The starting design was a 92-residue minibinder that sat against its target, thioredoxin, with three strands and part of a helix facing a surface made mostly of loops.

Thioredoxin sequence: MGKYLNATDQNFKSEILDSDKVALVDFWAAWCGPCVMLGPTIEELAADYEGKAVIAKVNVDENPNTAAQYGIRSIPTMLIFKNGEVVDQMVGAMPKNMIAEKIDAQLA

Starting binder sequence: DPFEGVGKLLANLFGRPDGSRVVEFAAFNRDGEPLLAVAFVLSRDEEERLRDLEEAKEFVERAVRALEEKGEYELAEEIRRTYEEAIEEVNQ

This is the structural model for those sequences.
């Protein structure tokens, strides 16, 4: 199964912002039911996009600085990064194909 | 649109150990399959809570607009009512 990157306050810049790849970042917490339900979808995306895009998760309870930096007020929230900048946002757990379409739009 | 085909909205409210409250919303299609779900943390600080509530309201209004565009006005009103009841309980 695909492995997502565990992004943290300590590695977010180097792994996400400085990456030469498009990155999808899923902001989540263990107490969040919708976030847990989205987990398998993120794992599938990690497998599908291996070598094409970075697929990462940020636990907002463990990484409050990153969550605050991007104004995360609801979860799950997924941000798509390209060249160190947020280029798209999705709020809420949703079907894999909708997320994949947003990633693909940035890879073109 | 992730709200296309919405047939129902459910809300679940619970408290966190730090005293903040959480409202979860889940939208389902008419077959009961999940379409979209999100959790909003409502701060104990009143100014921050107002901002949190604005984001929750925007989420609900997107669902309502999707239904109104399809002429589902009674269901749209039901979803608004679900939101209003959830927020009223949070603000008790």
């Amino acid at each position: 199964m695909g492995k997502y990157l565990n992004a943290t306050d300590q590695n977010f810049k180097s792994e996400i912002l400085d990456s030469d790849k498009v990155a999808l970042v899923d902001f989540w917490a263990a107490w969040c039911g919708p976030c847990v339900m989205l987990g398998p979808t993120i794992e599938e995306l990690a497998a599908d996009y291996e070598g094409k895009a970075v697929i990462a998760k940020v636990n907002v309870d463990e990484n409050p600085n990153t969550a605050a930096q991007y104004g995360i007020r609801s979860i799950p929230t997924m941000l798509i990064f390209k060249n160190g900048e947020v280029v798209d946002q999705m709020v809420g757990a949703m079907p894999k194909n909708m997320i994949a379409e947003k990633i693909d739009a940035q890879l073109a | 649109d992730p709200f296309e085909g919405v047939g129902k909205l459910l809300a679940n409210l619970f408290g966190r150990p730090d005293g903040s409250r959480v409202v979860e919303f889940a939208a389902f299609n008419r077959d009961g399959e999940p379409l979209l779900a999100v959790a909003f943390v409502l701060s104990r600080d009143e100014e921050e809570r107002l901002r949190d509530l604005e984001e929750a309201k925007e989420f609900v209004e997107r669902a309502v607009r999707a239904l109104e565009e399809k002429g589902e006005y009674e269901l749209a009103e039901e979803i608004r009512r679900t939101y209003e009841e959830a927020i009223e309980e949070v603000n008790q």

On the binder's third strand, Ala37 and Ala39 formed backbone-to-backbone hydrogen bonds with target Ala93 and Ile75, respectively. Binder Phe14, Arg16, Val22 and Val41 gathered around target Trp31, while charged residues on the binder's first helix faced target Arg73. All structures and outcomes described here were predicted by a structural model and, though plausible, have not been checked by experiment.

The first design had glycine in place of Arg16, on the binder's first strand, and predicted affinity decreased sharply. The arginine had rested against target Trp31 and formed a salt bridge with target Asp61. Glycine has no side chain for either role and tends to loosen a strand, which may be why the binder could no longer be placed reliably.

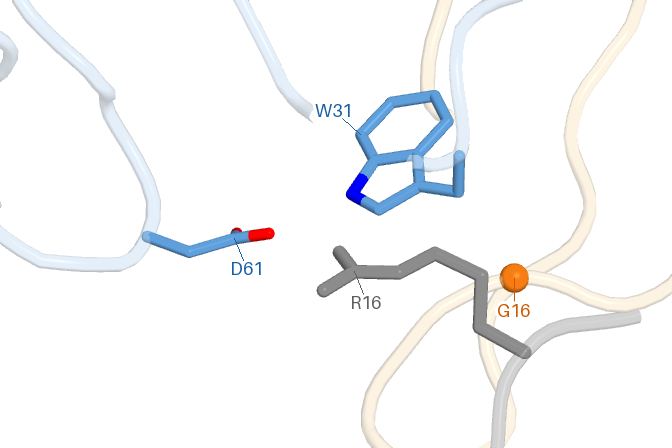
Glycine (orange) in place of binder Arg16 (gray), with target Trp31 and Asp61 in blue. Each close-up shows one of several predicted models, with close polar atoms joined by dashes; some don't hold up in repeat predictions, and the text doesn't count them.

Tyrosine in place of Val41, on the binder's third strand, was computed to be unfavorable. Valine had offered target Trp31 a compact hydrophobic surface. The new design's position on the target was uncertain, so crowding by the larger ring is only an inference.

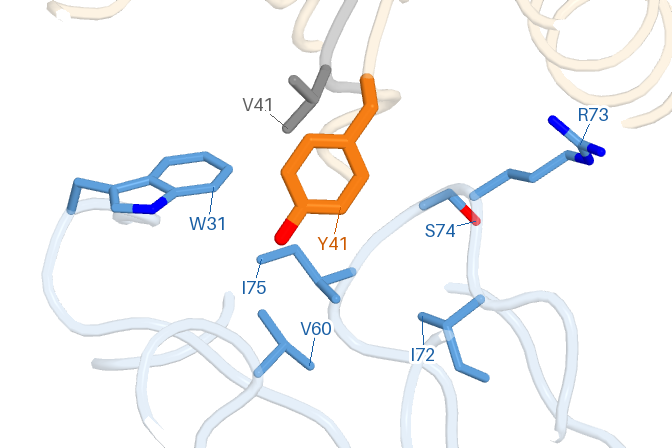
Tyrosine in place of binder Val41, with target residues including Trp31, Val60 and Ile75.

A design with tryptophan in place of binder Ala37 came out far behind in the prediction. Alanine had lain against target Pro34 while its backbone bonded to target Ala93. No dependable arrangement emerged with tryptophan, whose bulk probably kept the strand from approaching closely enough for that hydrogen bond.

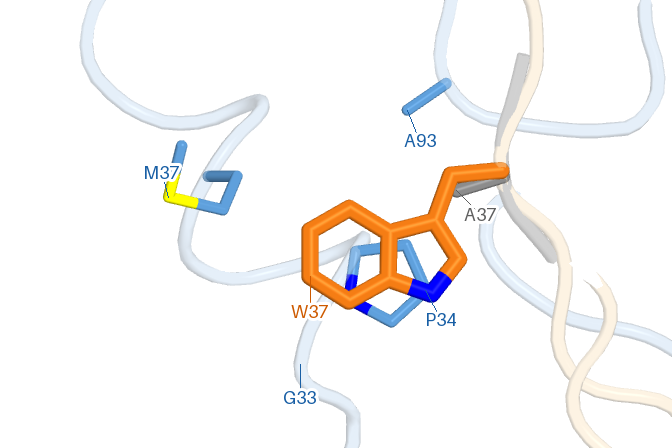
Tryptophan in place of binder Ala37, with target Gly33, Pro34, Met37 and Ala93.

Valine in place of the same Ala37 was expected to hurt severely. Valine adds only two methyl groups and ordinarily suits a strand, yet it too left the complex poorly defined. This suggested that the space beside target Pro34 had room for little more than alanine.

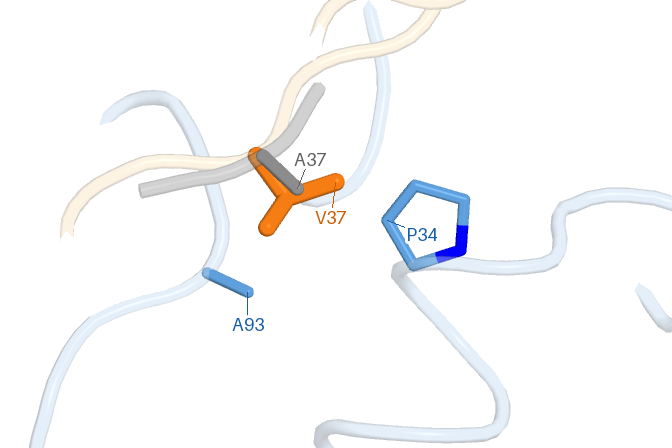
Valine in place of binder Ala37, beside target Pro34 and Ala93.

With leucine in place of binder Ala39, the modelled interface deteriorated greatly. Alanine's contact had been its backbone hydrogen bond to target Ile75, and the leucine design found no convincing position. Alternate side chains along a strand point the same way, so this one plausibly faced the same shortage of room as binder position 37.

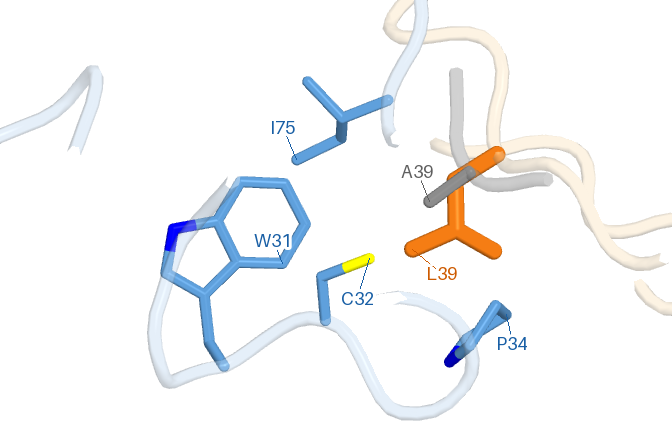
Leucine in place of binder Ala39, with target Trp31, Cys32, Pro34 and Ile75.

Phenylalanine in place of Glu24, on the binder's second strand, was computed to be highly unfavorable. Glutamate had hydrogen-bonded to the backbone of target Gly33 and touched target Pro34. A carboxylate suits the exposed backbone NH groups at the start of a helix, and a phenyl ring cannot stand in for it, which may explain why no clear binding mode remained.

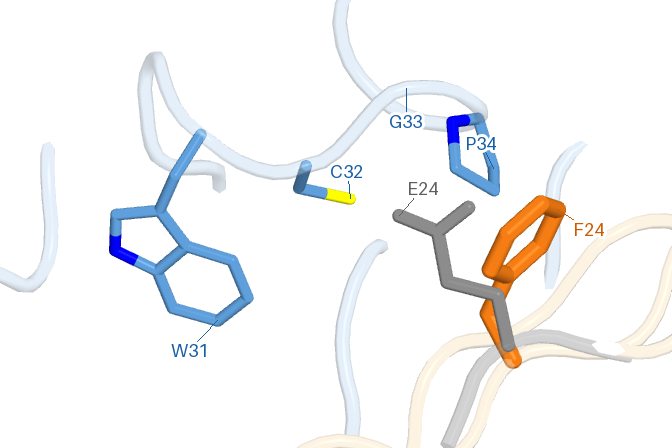
Phenylalanine in place of binder Glu24, with target Trp31, Cys32, Gly33 and Pro34.

Predicted affinity decreased with arginine in place of binder Val38. This third-strand valine had sat against target Gly92, whereas the arginine design could not be positioned with any certainty. A long, charged side chain was probably a poor match for such a close contact. The starting design remained the running best.

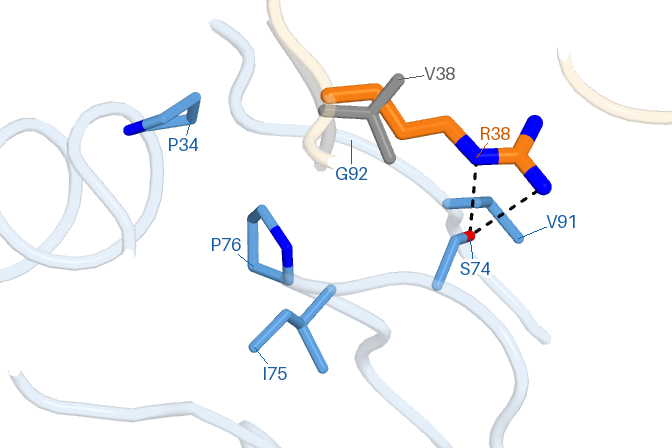
Arginine in place of binder Val38, with target residues including Pro76, Val91 and Gly92.

Leucine in place of the binder's own Pro34, in a loop, came out ahead in the prediction. Proline had only grazed target Met37, but leucine settled against it, and that hydrophobic contact likely explained the gain. Elsewhere, binder Glu48 lost its salt bridge with target Arg73. This design became the running best, carrying Leu34 forward.

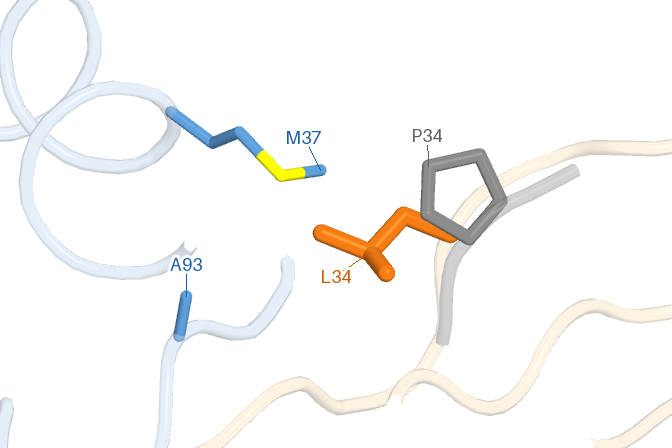
Leucine in place of binder Pro34, with target Met37 and Ala93.

Arginine in place of Glu88, on the binder's second helix, left predicted affinity essentially unchanged. Neither residue made a lasting contact with the target, consistent with a charge reversal too distant to matter. The substitution was not kept.

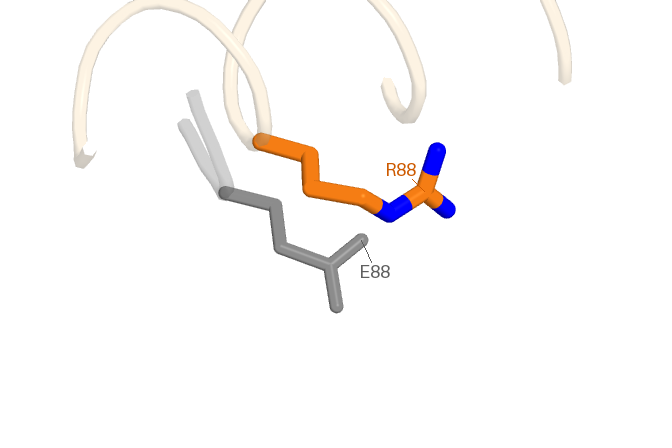
Arginine in place of binder Glu88, with no target residue near enough to be drawn.

Tyrosine in place of binder Arg16 was expected to hurt greatly. In the running best, arginine still lay against target Trp31, though without the salt bridge to target Asp61. Tyrosine gave no trustworthy placement, perhaps because a rigid ring could not follow the path of arginine's flexible stem.

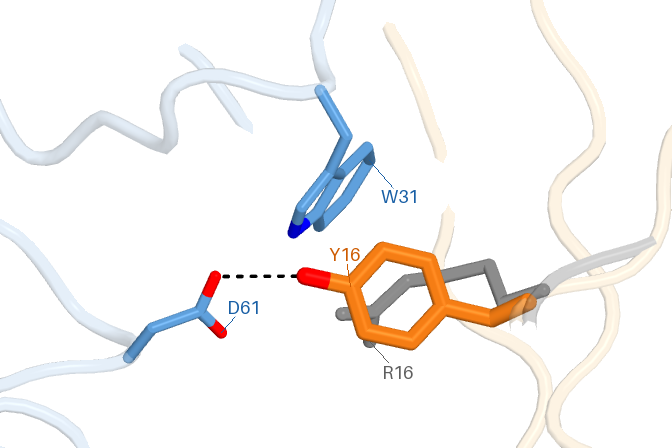
Tyrosine in place of binder Arg16, with target Trp31 and Asp61.

With methionine in place of Asp52, on the binder's first helix, the modelled interface improved. A salt bridge with target Arg73 gave way to packing against the same residue, while binder Val38 lost its contact with target Gly92. Arginine has a sizeable nonpolar stem, and covering it may have been worth more than the charge pair. Met52 joined Leu34 in the running best.

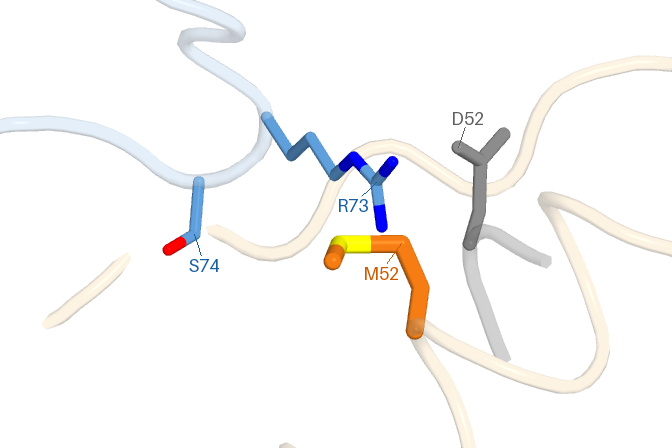
Methionine in place of binder Asp52, with target Arg73 and Ser74.

Leucine in place of binder Ala39, now tried on this running best, came out far behind in the prediction. Here alanine had both nestled against target Ile75 and bonded to its backbone. Leucine again left the binder's position unresolved, suggesting that the substitutions elsewhere had opened no extra room.

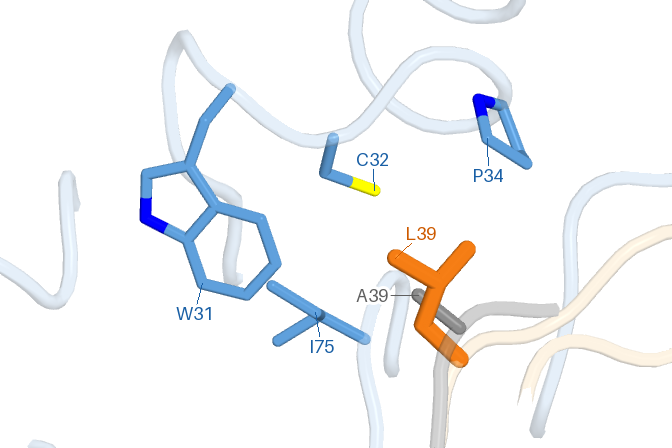
Leucine in place of binder Ala39, shown among target Trp31, Cys32, Pro34 and Ile75.

For tyrosine in place of Val22, on the binder's second strand, predicted affinity decreased steeply. Valine had been part of the cluster around target Trp31, and no reliable complex was obtained with tyrosine. As at binder position 41, an aromatic ring may have overfilled a space suited to valine.

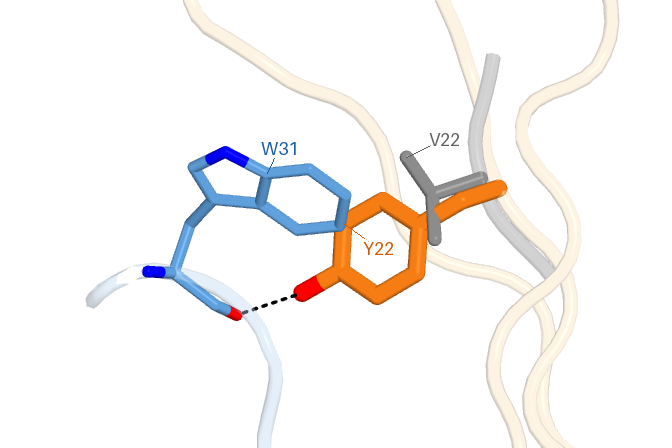
Tyrosine in place of binder Val22, beside target Trp31.

Alanine in place of Leu67, on the binder's first helix, was computed to be favorable. Neither side chain touched the target consistently, so the contacts did not explain the result. Ala67 was carried forward with Leu34 and Met52 in the new running best.

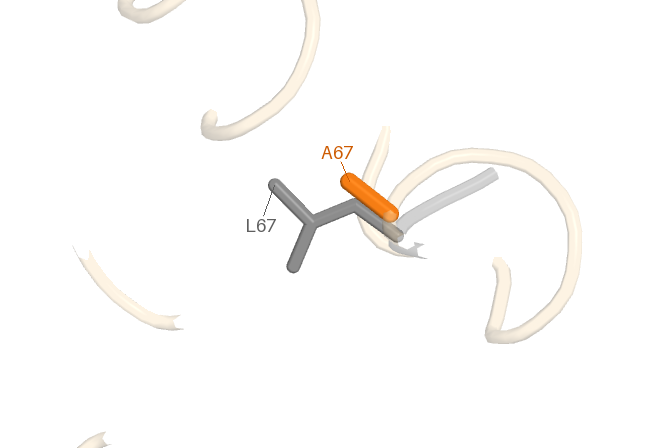
Alanine in place of binder Leu67, too far from the target for any of its residues to be drawn.

A design with tyrosine in place of Glu55, also on the first helix, came out behind in the prediction. Glutamate had formed a salt bridge with target Arg73; tyrosine hydrogen-bonded to that arginine and lay against it instead. Binder Phe28 lost contact with target Met37, binder Val38 lost contact with target Val91, and binder Arg51 was no longer near the like charge of target Arg73. The missing salt bridge and packing may have outweighed any relief from repulsion.

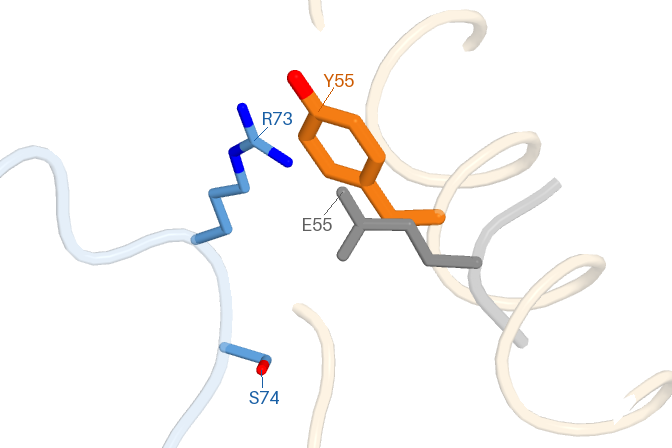
Tyrosine in place of binder Glu55, with target Arg73 and Ser74.

Phenylalanine in place of binder Ala37 made the modelled interface deteriorate drastically. Alanine had kept its contact with target Pro34 and its backbone bond to target Ala93, but the new design had no well-defined position. As with tryptophan and valine, excess size was the likely cause.

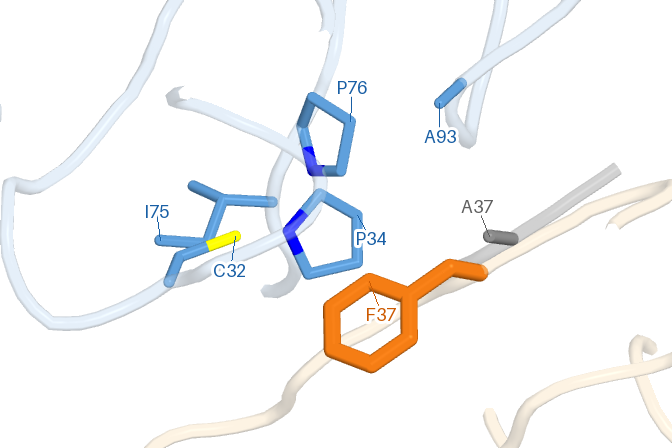
Phenylalanine in place of binder Ala37, with target residues including Pro34, Pro76 and Ala93.

Leucine in place of binder Arg16 came out about level in the prediction. Leucine leaned on target Trp31 as arginine had, and the running best kept arginine. Taken with the glycine and tyrosine designs, this suggested that an aliphatic surface of suitable shape mattered more here than positive charge.

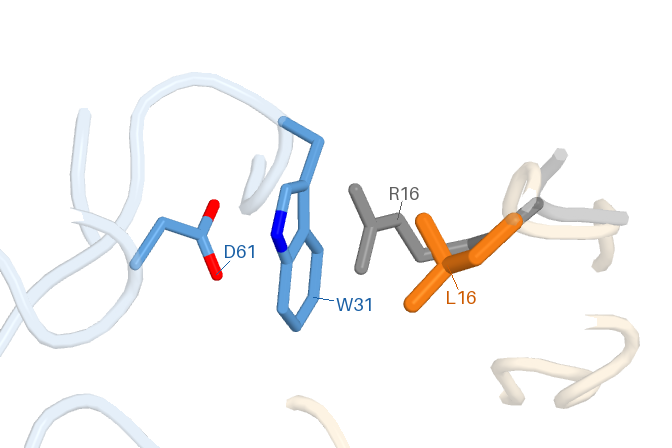
Leucine in place of binder Arg16, with target Trp31 and Asp61.

The best design overall combined leucine in place of Pro34, methionine in place of Asp52 and alanine in place of Leu67. It came out far ahead of the starting design in the prediction, and its interface was modelled with confidence.

Best binder sequence: DPFEGVGKLLANLFGRPDGSRVVEFAAFNRDGELLLAVAFVLSRDEEERLRMLEEAKEFVERAVRAAEEKGEYELAEEIRRTYEEAIEEVNQ

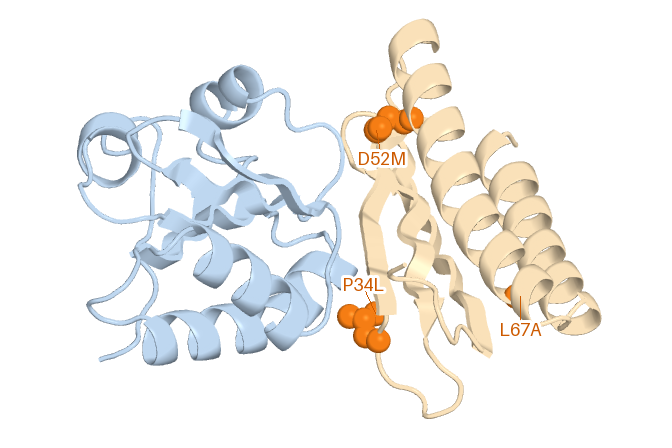
The whole final complex, with thioredoxin in pale blue, the binder in pale orange and the side chains that differ from the start as orange spheres.

Against thioredoxin, the predictions favored a binder strand lying close enough to bond to the backbones of target Ile75 and Ala93. That meant alanine at binder positions 37 and 39, where every larger residue tried was computed to be very costly, and valine rather than arginine between them. Around target Trp31, they favored compact valines at binder positions 22 and 41 and arginine or leucine at 16, alongside Phe14, which was never varied. Tyrosine at 16, 22 or 41 and glycine at 16 were choices to avoid, as was phenylalanine at 24, where glutamate bonded to the backbone of target Gly33.

Beyond that core, the predictions favored added hydrophobic contact, with binder Leu34 against target Met37 and Ala93, and binder Met52 against target Arg73. That arginine was better served when binder Glu55 remained as its charged partner than when tyrosine stood there. Away from the interface, alanine was preferred to leucine at binder position 67, for reasons the contacts did not reveal.